# Refining a minibinder against the UPF0225 protein HOK39_02970

The starting design is a 65-residue minibinder that rests its terminal loops, two strands and a helix against the UPF0225 protein HOK39_02970 from a Gammaproteobacteria bacterium. All structures and binding effects described here come from computational prediction, not from experiment.

Target sequence: MAEFILRCSVSNCPCGQPTVAEACCATLLSGHQSAETCERLMRARYTAYVQRNASFLIASWHPSTRPKTVPFDDLTHWIGLKVIKSRGGAADASGEVEFIATFKQQGKAYKMHERSAFIREQGQWFYLDGTIL

Starting binder sequence: QNDFEAYREMDDESLEKMSKKYGVDLEKIKEAMEDGKTKPFVNQAFYVFVKKVGGKYKVLILPRF

Predicted structure:
């Protein structure tokens, strides 16, 4: 009985970590926790794009680079994320995450390779900018 | 590096809709483009790559995360 009720939460978090979203990115998206590392924040931002959560994306953007709006592309479906390397934890003022994200468009899969820069201010991580590699 | 096959061909109507949706300046895109060249238009929320091939615009839009 309980197995059927929990079946819908078997899927791993969209960000690719081996846990369900409720124990992973959802804790940040809900505001229950803040990101301890910039990698945690980057994974939550990826999940926010999957879930079309513009308010989280804007709030986690550093004010100096923050957009007014974040539109979403209906033709693009994000289907994977692999973090190549990262740095930036509780003892750091800046951080970096290099990753490959996979998206599907018109039946074909493509990869996006980016190195994203983060800054920590007053105990909070923010996305600053990035470079397509 | 940005030679993704994910570029979408856009006619004038689609390009105008993209310009409004993503906040990119359509006139600057058309003024700056030479046939066969790719120019990135990076705004606050997106990478927007545009190239013009054989008189047609091809566009790749990538988010920032």

The binder's last residue, Phe65, occupies a target pocket lined by Met42, Arg45, Tyr46, Tyr49, Trp78, Phe99 and Ala101. Nearby, binder Leu62 lies against target Phe103 and Met112, and binder Tyr47 hydrogen-bonds to target Glu114. Each candidate is made from the working design, the best so far, and compared with it.

## Candidate 1

Mutating tyrosine 7 to leucine and phenylalanine 65 to isoleucine increases predicted affinity. Position 7 has no lasting target contact either way. Ile65 touches less of the pocket, but its backbone gains hydrogen bonds to target Arg45 and Glu114, a plausible source of the gain. Both mutations enter the working design.

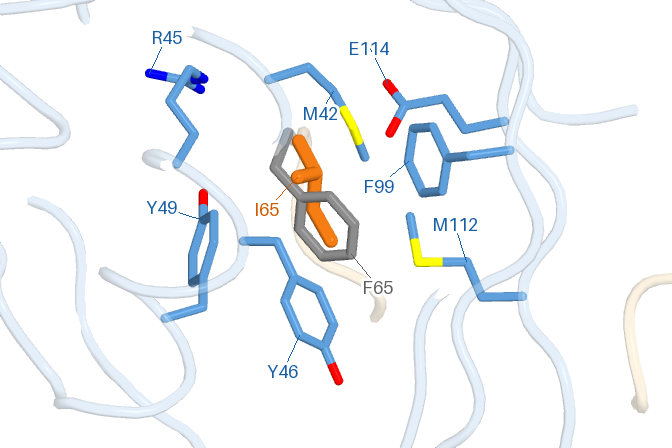
Phenylalanine 65 (gray) to isoleucine (orange), with target residues including Arg45, Tyr49 and Glu114 in blue. In every panel, a dashed line is a polar contact in that particular model; the discussion ignores those that don't recur across predictions.

## Candidate 2

With glutamate 5 to phenylalanine and leucine 62 to tyrosine, the design is predicted to bind worse. Phe5 finds no stable partner. Tyr62 hydrogen-bonds to target Glu114 while binder Tyr47 loses that bond, suggesting that the tyrosines compete. Neither mutation is kept.

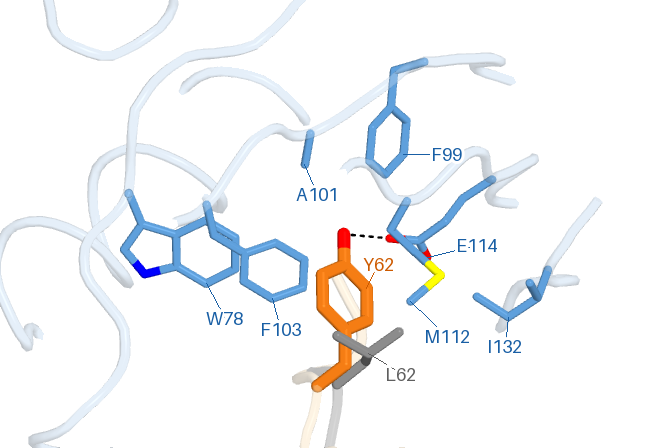
Leucine 62 to tyrosine, near target Phe103, Met112 and Glu114.

## Candidate 3

Alanine 45 to serine and isoleucine 65 to leucine give a predicted loss and are dropped. Ser45 still touches target Pro67. Leu65, however, loses contact with target Met112 and the backbone bond to Glu114, so side-chain branching may influence how the terminus sits.

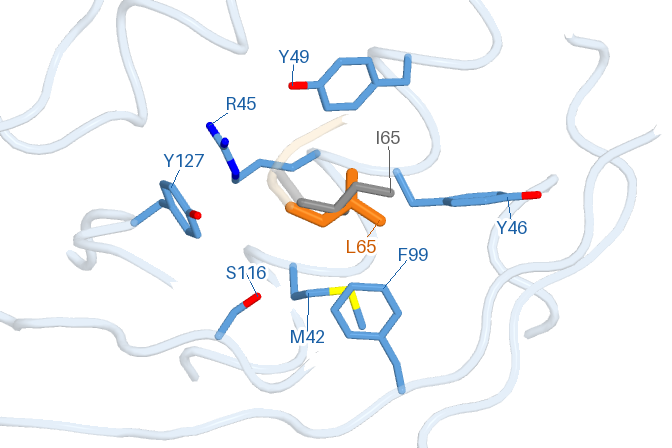
Isoleucine 65 to leucine, among target Arg45, Tyr46, Tyr49 and Phe99.

## Candidate 4

Asparagine 2 to histidine and glutamine 44 to leucine leave predicted affinity about level. His2 gives up hydrogen bonds to the target backbone at His113 and Leu133, while Leu44 adds contact with target Thr65. The effects may cancel or both be small, and the working design stands.

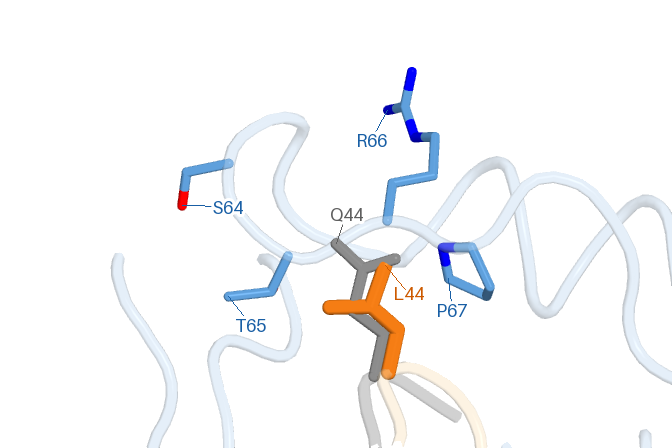
Glutamine 44 to leucine, beside target Thr65 and Pro67.

## Candidate 5

Changing leucine 62 to phenylalanine and isoleucine 65 to methionine makes a poorer predicted binder, which is set aside. Both new side chains reach target Trp78, but position 65 loses its backbone bonds to target Arg45 and Glu114. Extra nonpolar contact apparently fails to replace them.

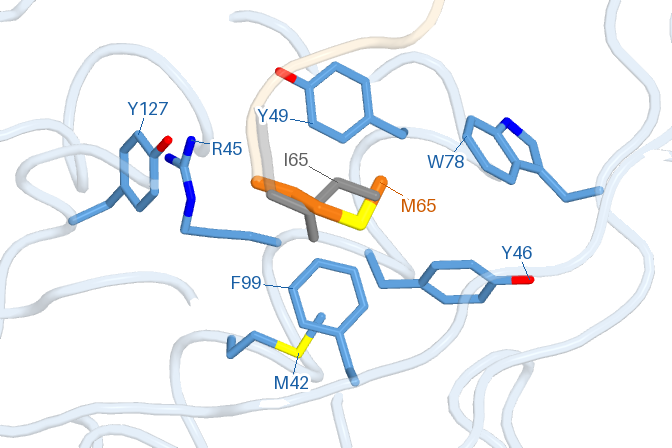
Isoleucine 65 to methionine, among target Met42, Arg45 and Trp78.

## Candidate 6

Alanine 45 to leucine and tyrosine 47 to histidine decrease predicted affinity. Leu45 extends to target Trp61, Val70 and Pro71. The shorter His47 loses hydrogen bonds to target Glu114 and the backbone of Gly130 and Thr131, which probably outweighs that packing. Both mutations are discarded.

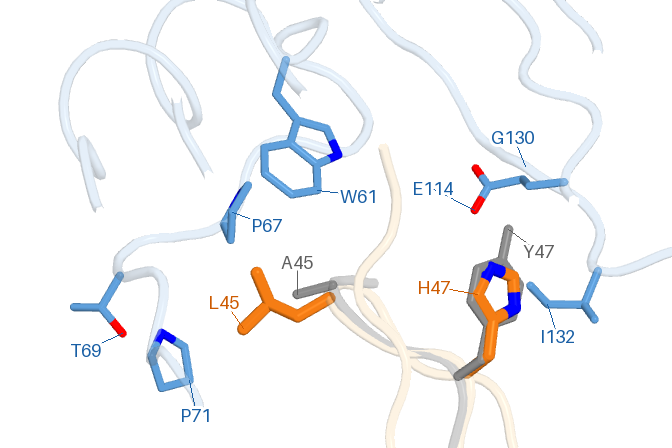
Tyrosine 47 to histidine and alanine 45 to leucine, with target Pro67, Glu114 and Gly130.

## Candidate 7

Aspartate 3 to tryptophan and isoleucine 65 to aspartate bring no clear predicted change and are not adopted. Trp3 lies against target Phe103, Met112 and Ile132. Asp65 trades some nonpolar packing for a salt bridge to target Arg45 and a hydrogen bond to Tyr49, while its backbone bonds to target Glu114 and Ser116. Binder Tyr47 loses its own Glu114 bond. The pocket seems to accept a polar occupant, although Trp3 could be compensating.

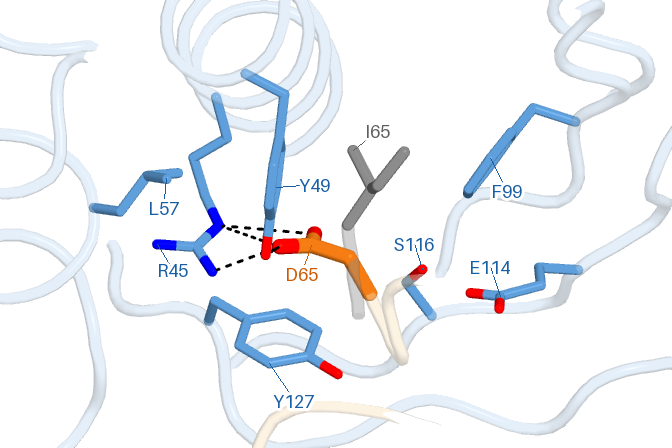
Isoleucine 65 to aspartate, near target Arg45, Tyr49 and Ser116.

## Candidate 8

After glutamine 1 to glycine and glutamine 44 to methionine, predicted affinity is much the same. Gly1 makes a backbone hydrogen bond to target His113, and Met44 touches target Pro67 just as glutamine does. The working design is unchanged.

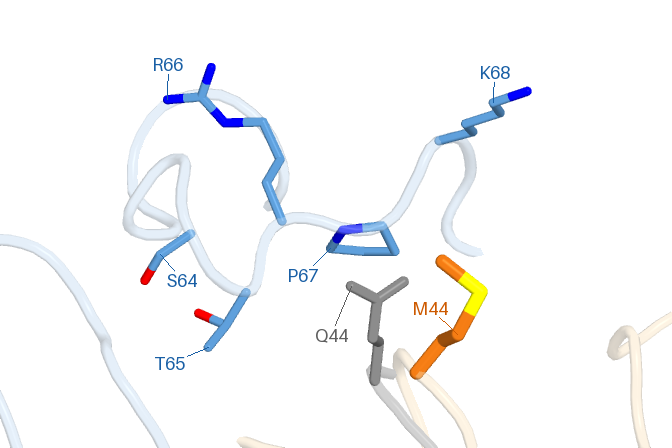
Glutamine 44 to methionine, beside target Arg66 and Pro67.

## Candidate 9

Alanine 6 to methionine and leucine 62 to glutamate cause a large predicted loss and are rejected. Both positions lose contact with target Phe103. Glu62 also brings negative charge close to target Glu114, whose bond to binder Tyr47 disappears. Lost hydrophobic packing and charge repulsion are both likely contributors.

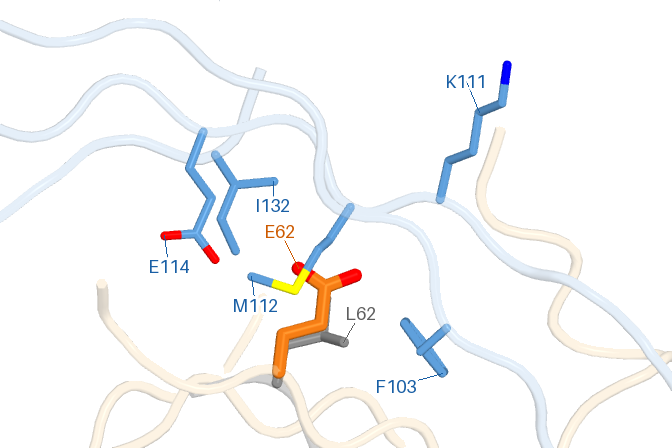
Leucine 62 to glutamate, near target Phe103, Met112 and Glu114.

## Candidate 10

With phenylalanine 46 to leucine and leucine 62 to glutamine, the design is predicted to bind far worse. Leu46 stays on target Pro71, but Gln62 loses target Phe103, and binder Tyr47 again loses its Glu114 bond. Glutamine is neutral, so polarity at 62 may be costly even without repulsion. Neither mutation is retained.

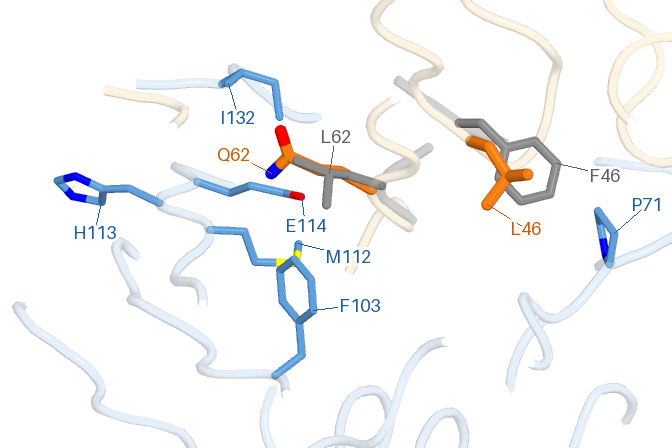
Leucine 62 to glutamine and phenylalanine 46 to leucine, with target Pro71, Phe103 and Met112.

## Candidate 11

Asparagine 2 to lysine and proline 63 to phenylalanine sharply decrease predicted affinity and are dropped. Lys2 forfeits the bonds to the target backbone at His113 and Leu133. Phe63 keeps target Tyr49 and Trp78 and adds Phe72 and Asp73. Contacts alone hardly explain so large a loss; proline's rigid ring may help position the binder's tail.

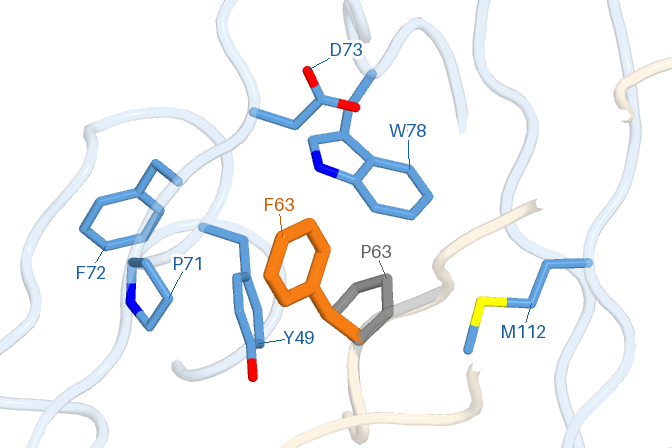
Proline 63 to phenylalanine, among target Tyr49, Phe72, Asp73 and Trp78.

## Candidate 12

Alanine 45 to tyrosine and leucine 60 to glutamate yield a poorer predicted binder, so the working design stands. Tyr45 adds contact with target Arg66. Glu60 hydrogen-bonds to target Gln105 but leaves Phe103 and sits near the negatively charged Asp73, probably an unfavorable exchange.

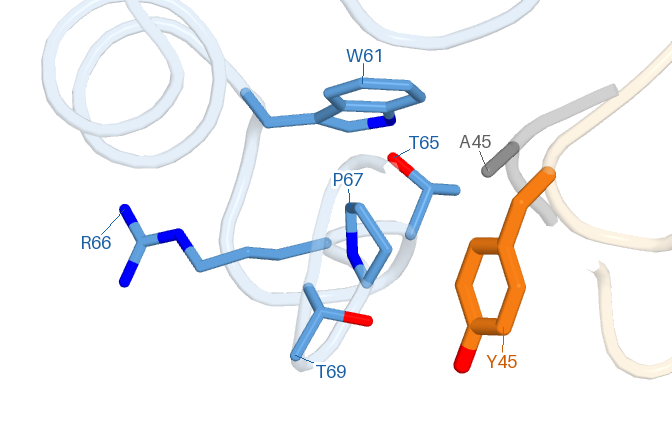
Alanine 45 to tyrosine, beside target Arg66 and Pro67.

## Candidate 13

Mutating alanine 6 to glycine and phenylalanine 49 to glutamate gives a predicted loss. Without a methyl group, Gly6 no longer packs against target Phe103 and Tyr110, although its backbone bonds to the latter. Glu49 leaves target Ile132, and binder Tyr47 loses hydrogen bonds. Either mutation could be responsible, and neither is kept.

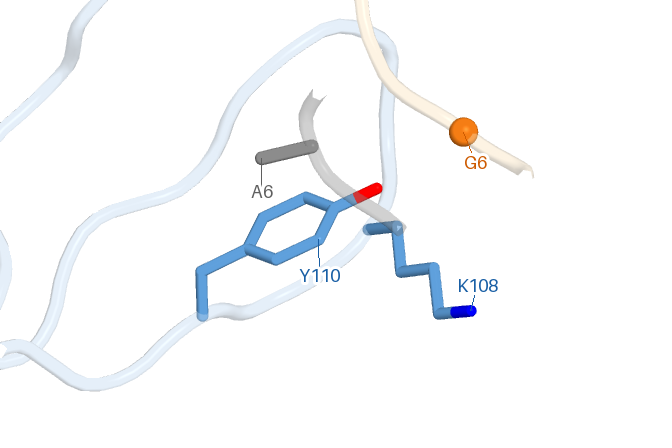
Alanine 6 to glycine near target Lys108 and Tyr110, with the old binder superimposed on the new pose.

## Candidate 14

Glutamine 1 to histidine and alanine 45 to tryptophan decrease predicted affinity and are discarded. Position 1 only grazes the target either way, and Trp45 touches target Pro67 as alanine does. The contacts offer no clear explanation.

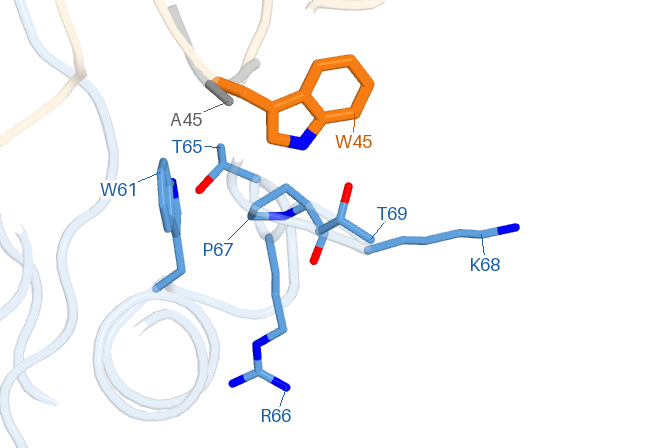
Alanine 45 to tryptophan, near target Trp61 and Pro67.

## Candidate 15

Aspartate 3 to leucine and proline 40 to arginine produce a predicted gain, and both join the working design. Position 3 moves from target Tyr110 and Lys111 onto Phe103, whose ring suits a nonpolar partner. Arg40 only brushes target Thr131 and Ile132, while binder Ala6 and Arg8 gain contacts with target Gln105. Leucine's packing is a plausible cause, but the mutations are not tested separately.

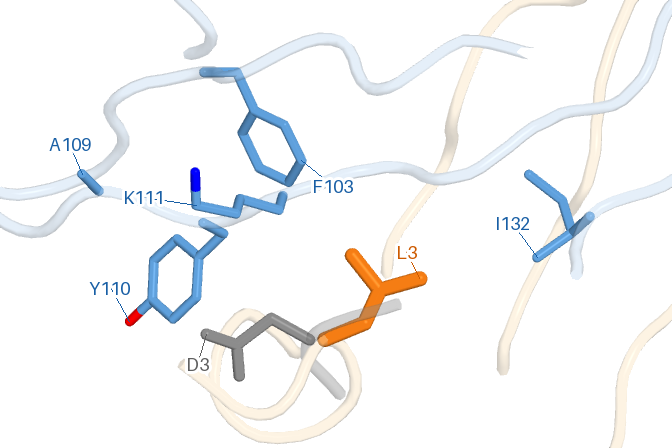
Aspartate 3 to leucine, near target Phe103, Tyr110 and Lys111.

## Candidate 16

With proline 63 to valine and arginine 64 to tryptophan, the design is predicted to bind worse. Val63 preserves proline's contacts, though not its rigidity. Trp64 finds new packing around target Gly130 but cannot form arginine's salt bridge to target Asp129, and binder Tyr47 loses its bond to Gly130. Any of these losses may matter, and both mutations are dropped.

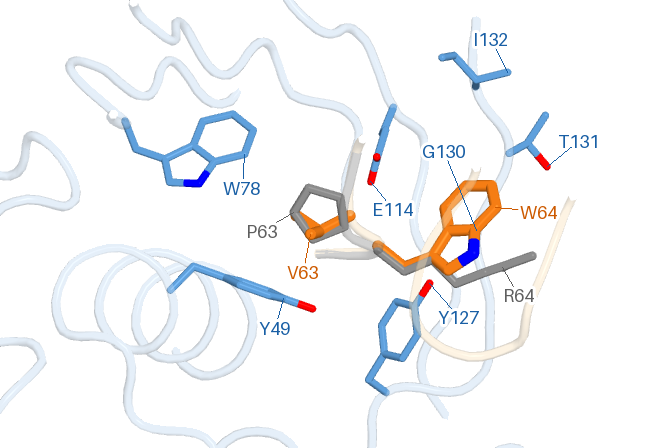
Arginine 64 to tryptophan and proline 63 to valine, with target Tyr49, Trp78, Tyr127 and Gly130.

## Candidate 17

Leucine 3 to asparagine and lysine 21 to histidine leave predicted affinity essentially unchanged and are not adopted. His21 reproduces lysine's contacts with target Pro71 and Phe72. Asn3 loses target Phe103, so that contact seems dispensable, perhaps offset by new hydrogen bonds from binder Tyr22 and Arg40.

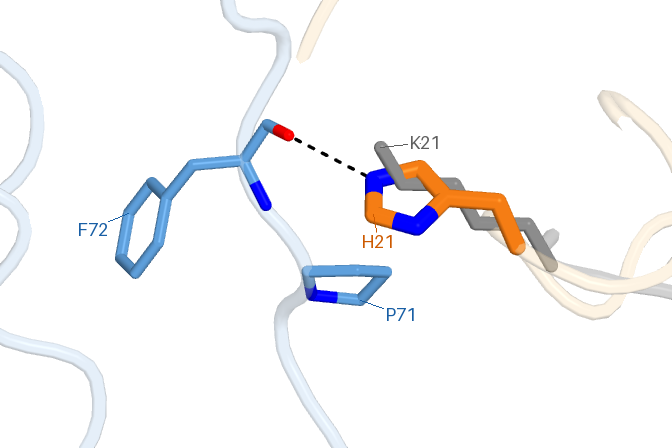
Lysine 21 to histidine, beside target Pro71 and Phe72.

## Candidate 18

Glutamine 1 to methionine and isoleucine 65 to asparagine make a better predicted binder, and both are kept. Met1 rests on target Lys108 and Tyr110 and pairs its backbone with that of Ala109. Asn65 sheds some nonpolar contact but hydrogen-bonds to target Arg45, while its backbone holds target Glu114 and adds Ser116. Either end of the chain could supply the gain.

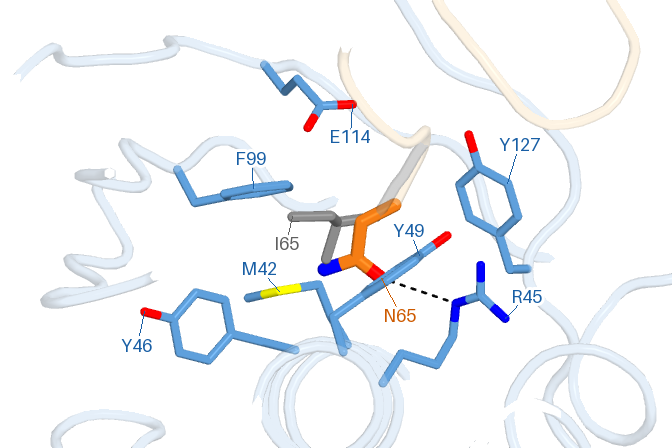
Isoleucine 65 to asparagine, among target Arg45, Tyr49, Phe99 and Glu114.

## The final design

Candidate 18 is the best overall and is predicted to bind far better than the starting design. It carries the new residues Met1, Leu3, Leu7, Arg40 and Asn65.

Final binder sequence: MNLFEALREMDDESLEKMSKKYGVDLEKIKEAMEDGKTKRFVNQAFYVFVKKVGGKYKVLILPRN

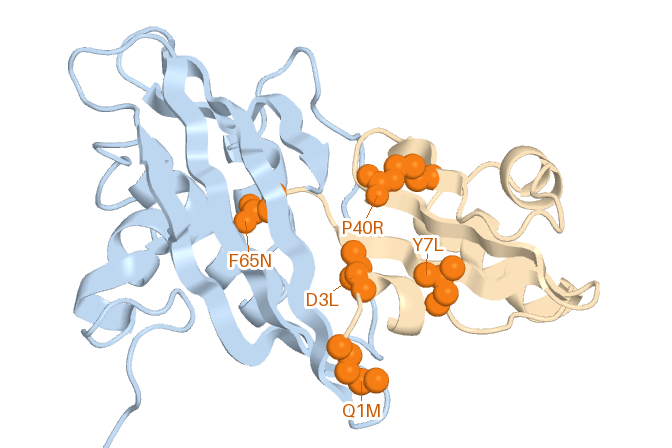
The final complex, with the target pale blue, the binder pale orange and side chains that differ from the start as orange spheres.

## What the target wants from a binder

Because the mutations come in pairs, preferences at single positions are inferences. At binder position 65, the predictions favor asparagine or isoleucine and tolerate aspartate. All three allow a backbone hydrogen bond to target Glu114, which phenylalanine, leucine and methionine lack. Seating the terminus appears to matter more than filling the pocket.

The predictions also favor nonpolar binder residues around target Phe103, especially Leu62, supported by Leu60 and Ala6. The binder's rigid Pro63, basic Arg64, hydrogen-bonding Tyr47 and nonpolar Phe49 complete the main interface. Position 45 fares best as alanine, whereas 21 and 44 appear more tolerant.

The predictions disfavor aromatic and especially polar residues at 62, replacement of Pro63, and acidic side chains at 60 or 62, close to target Asp73 and Glu114.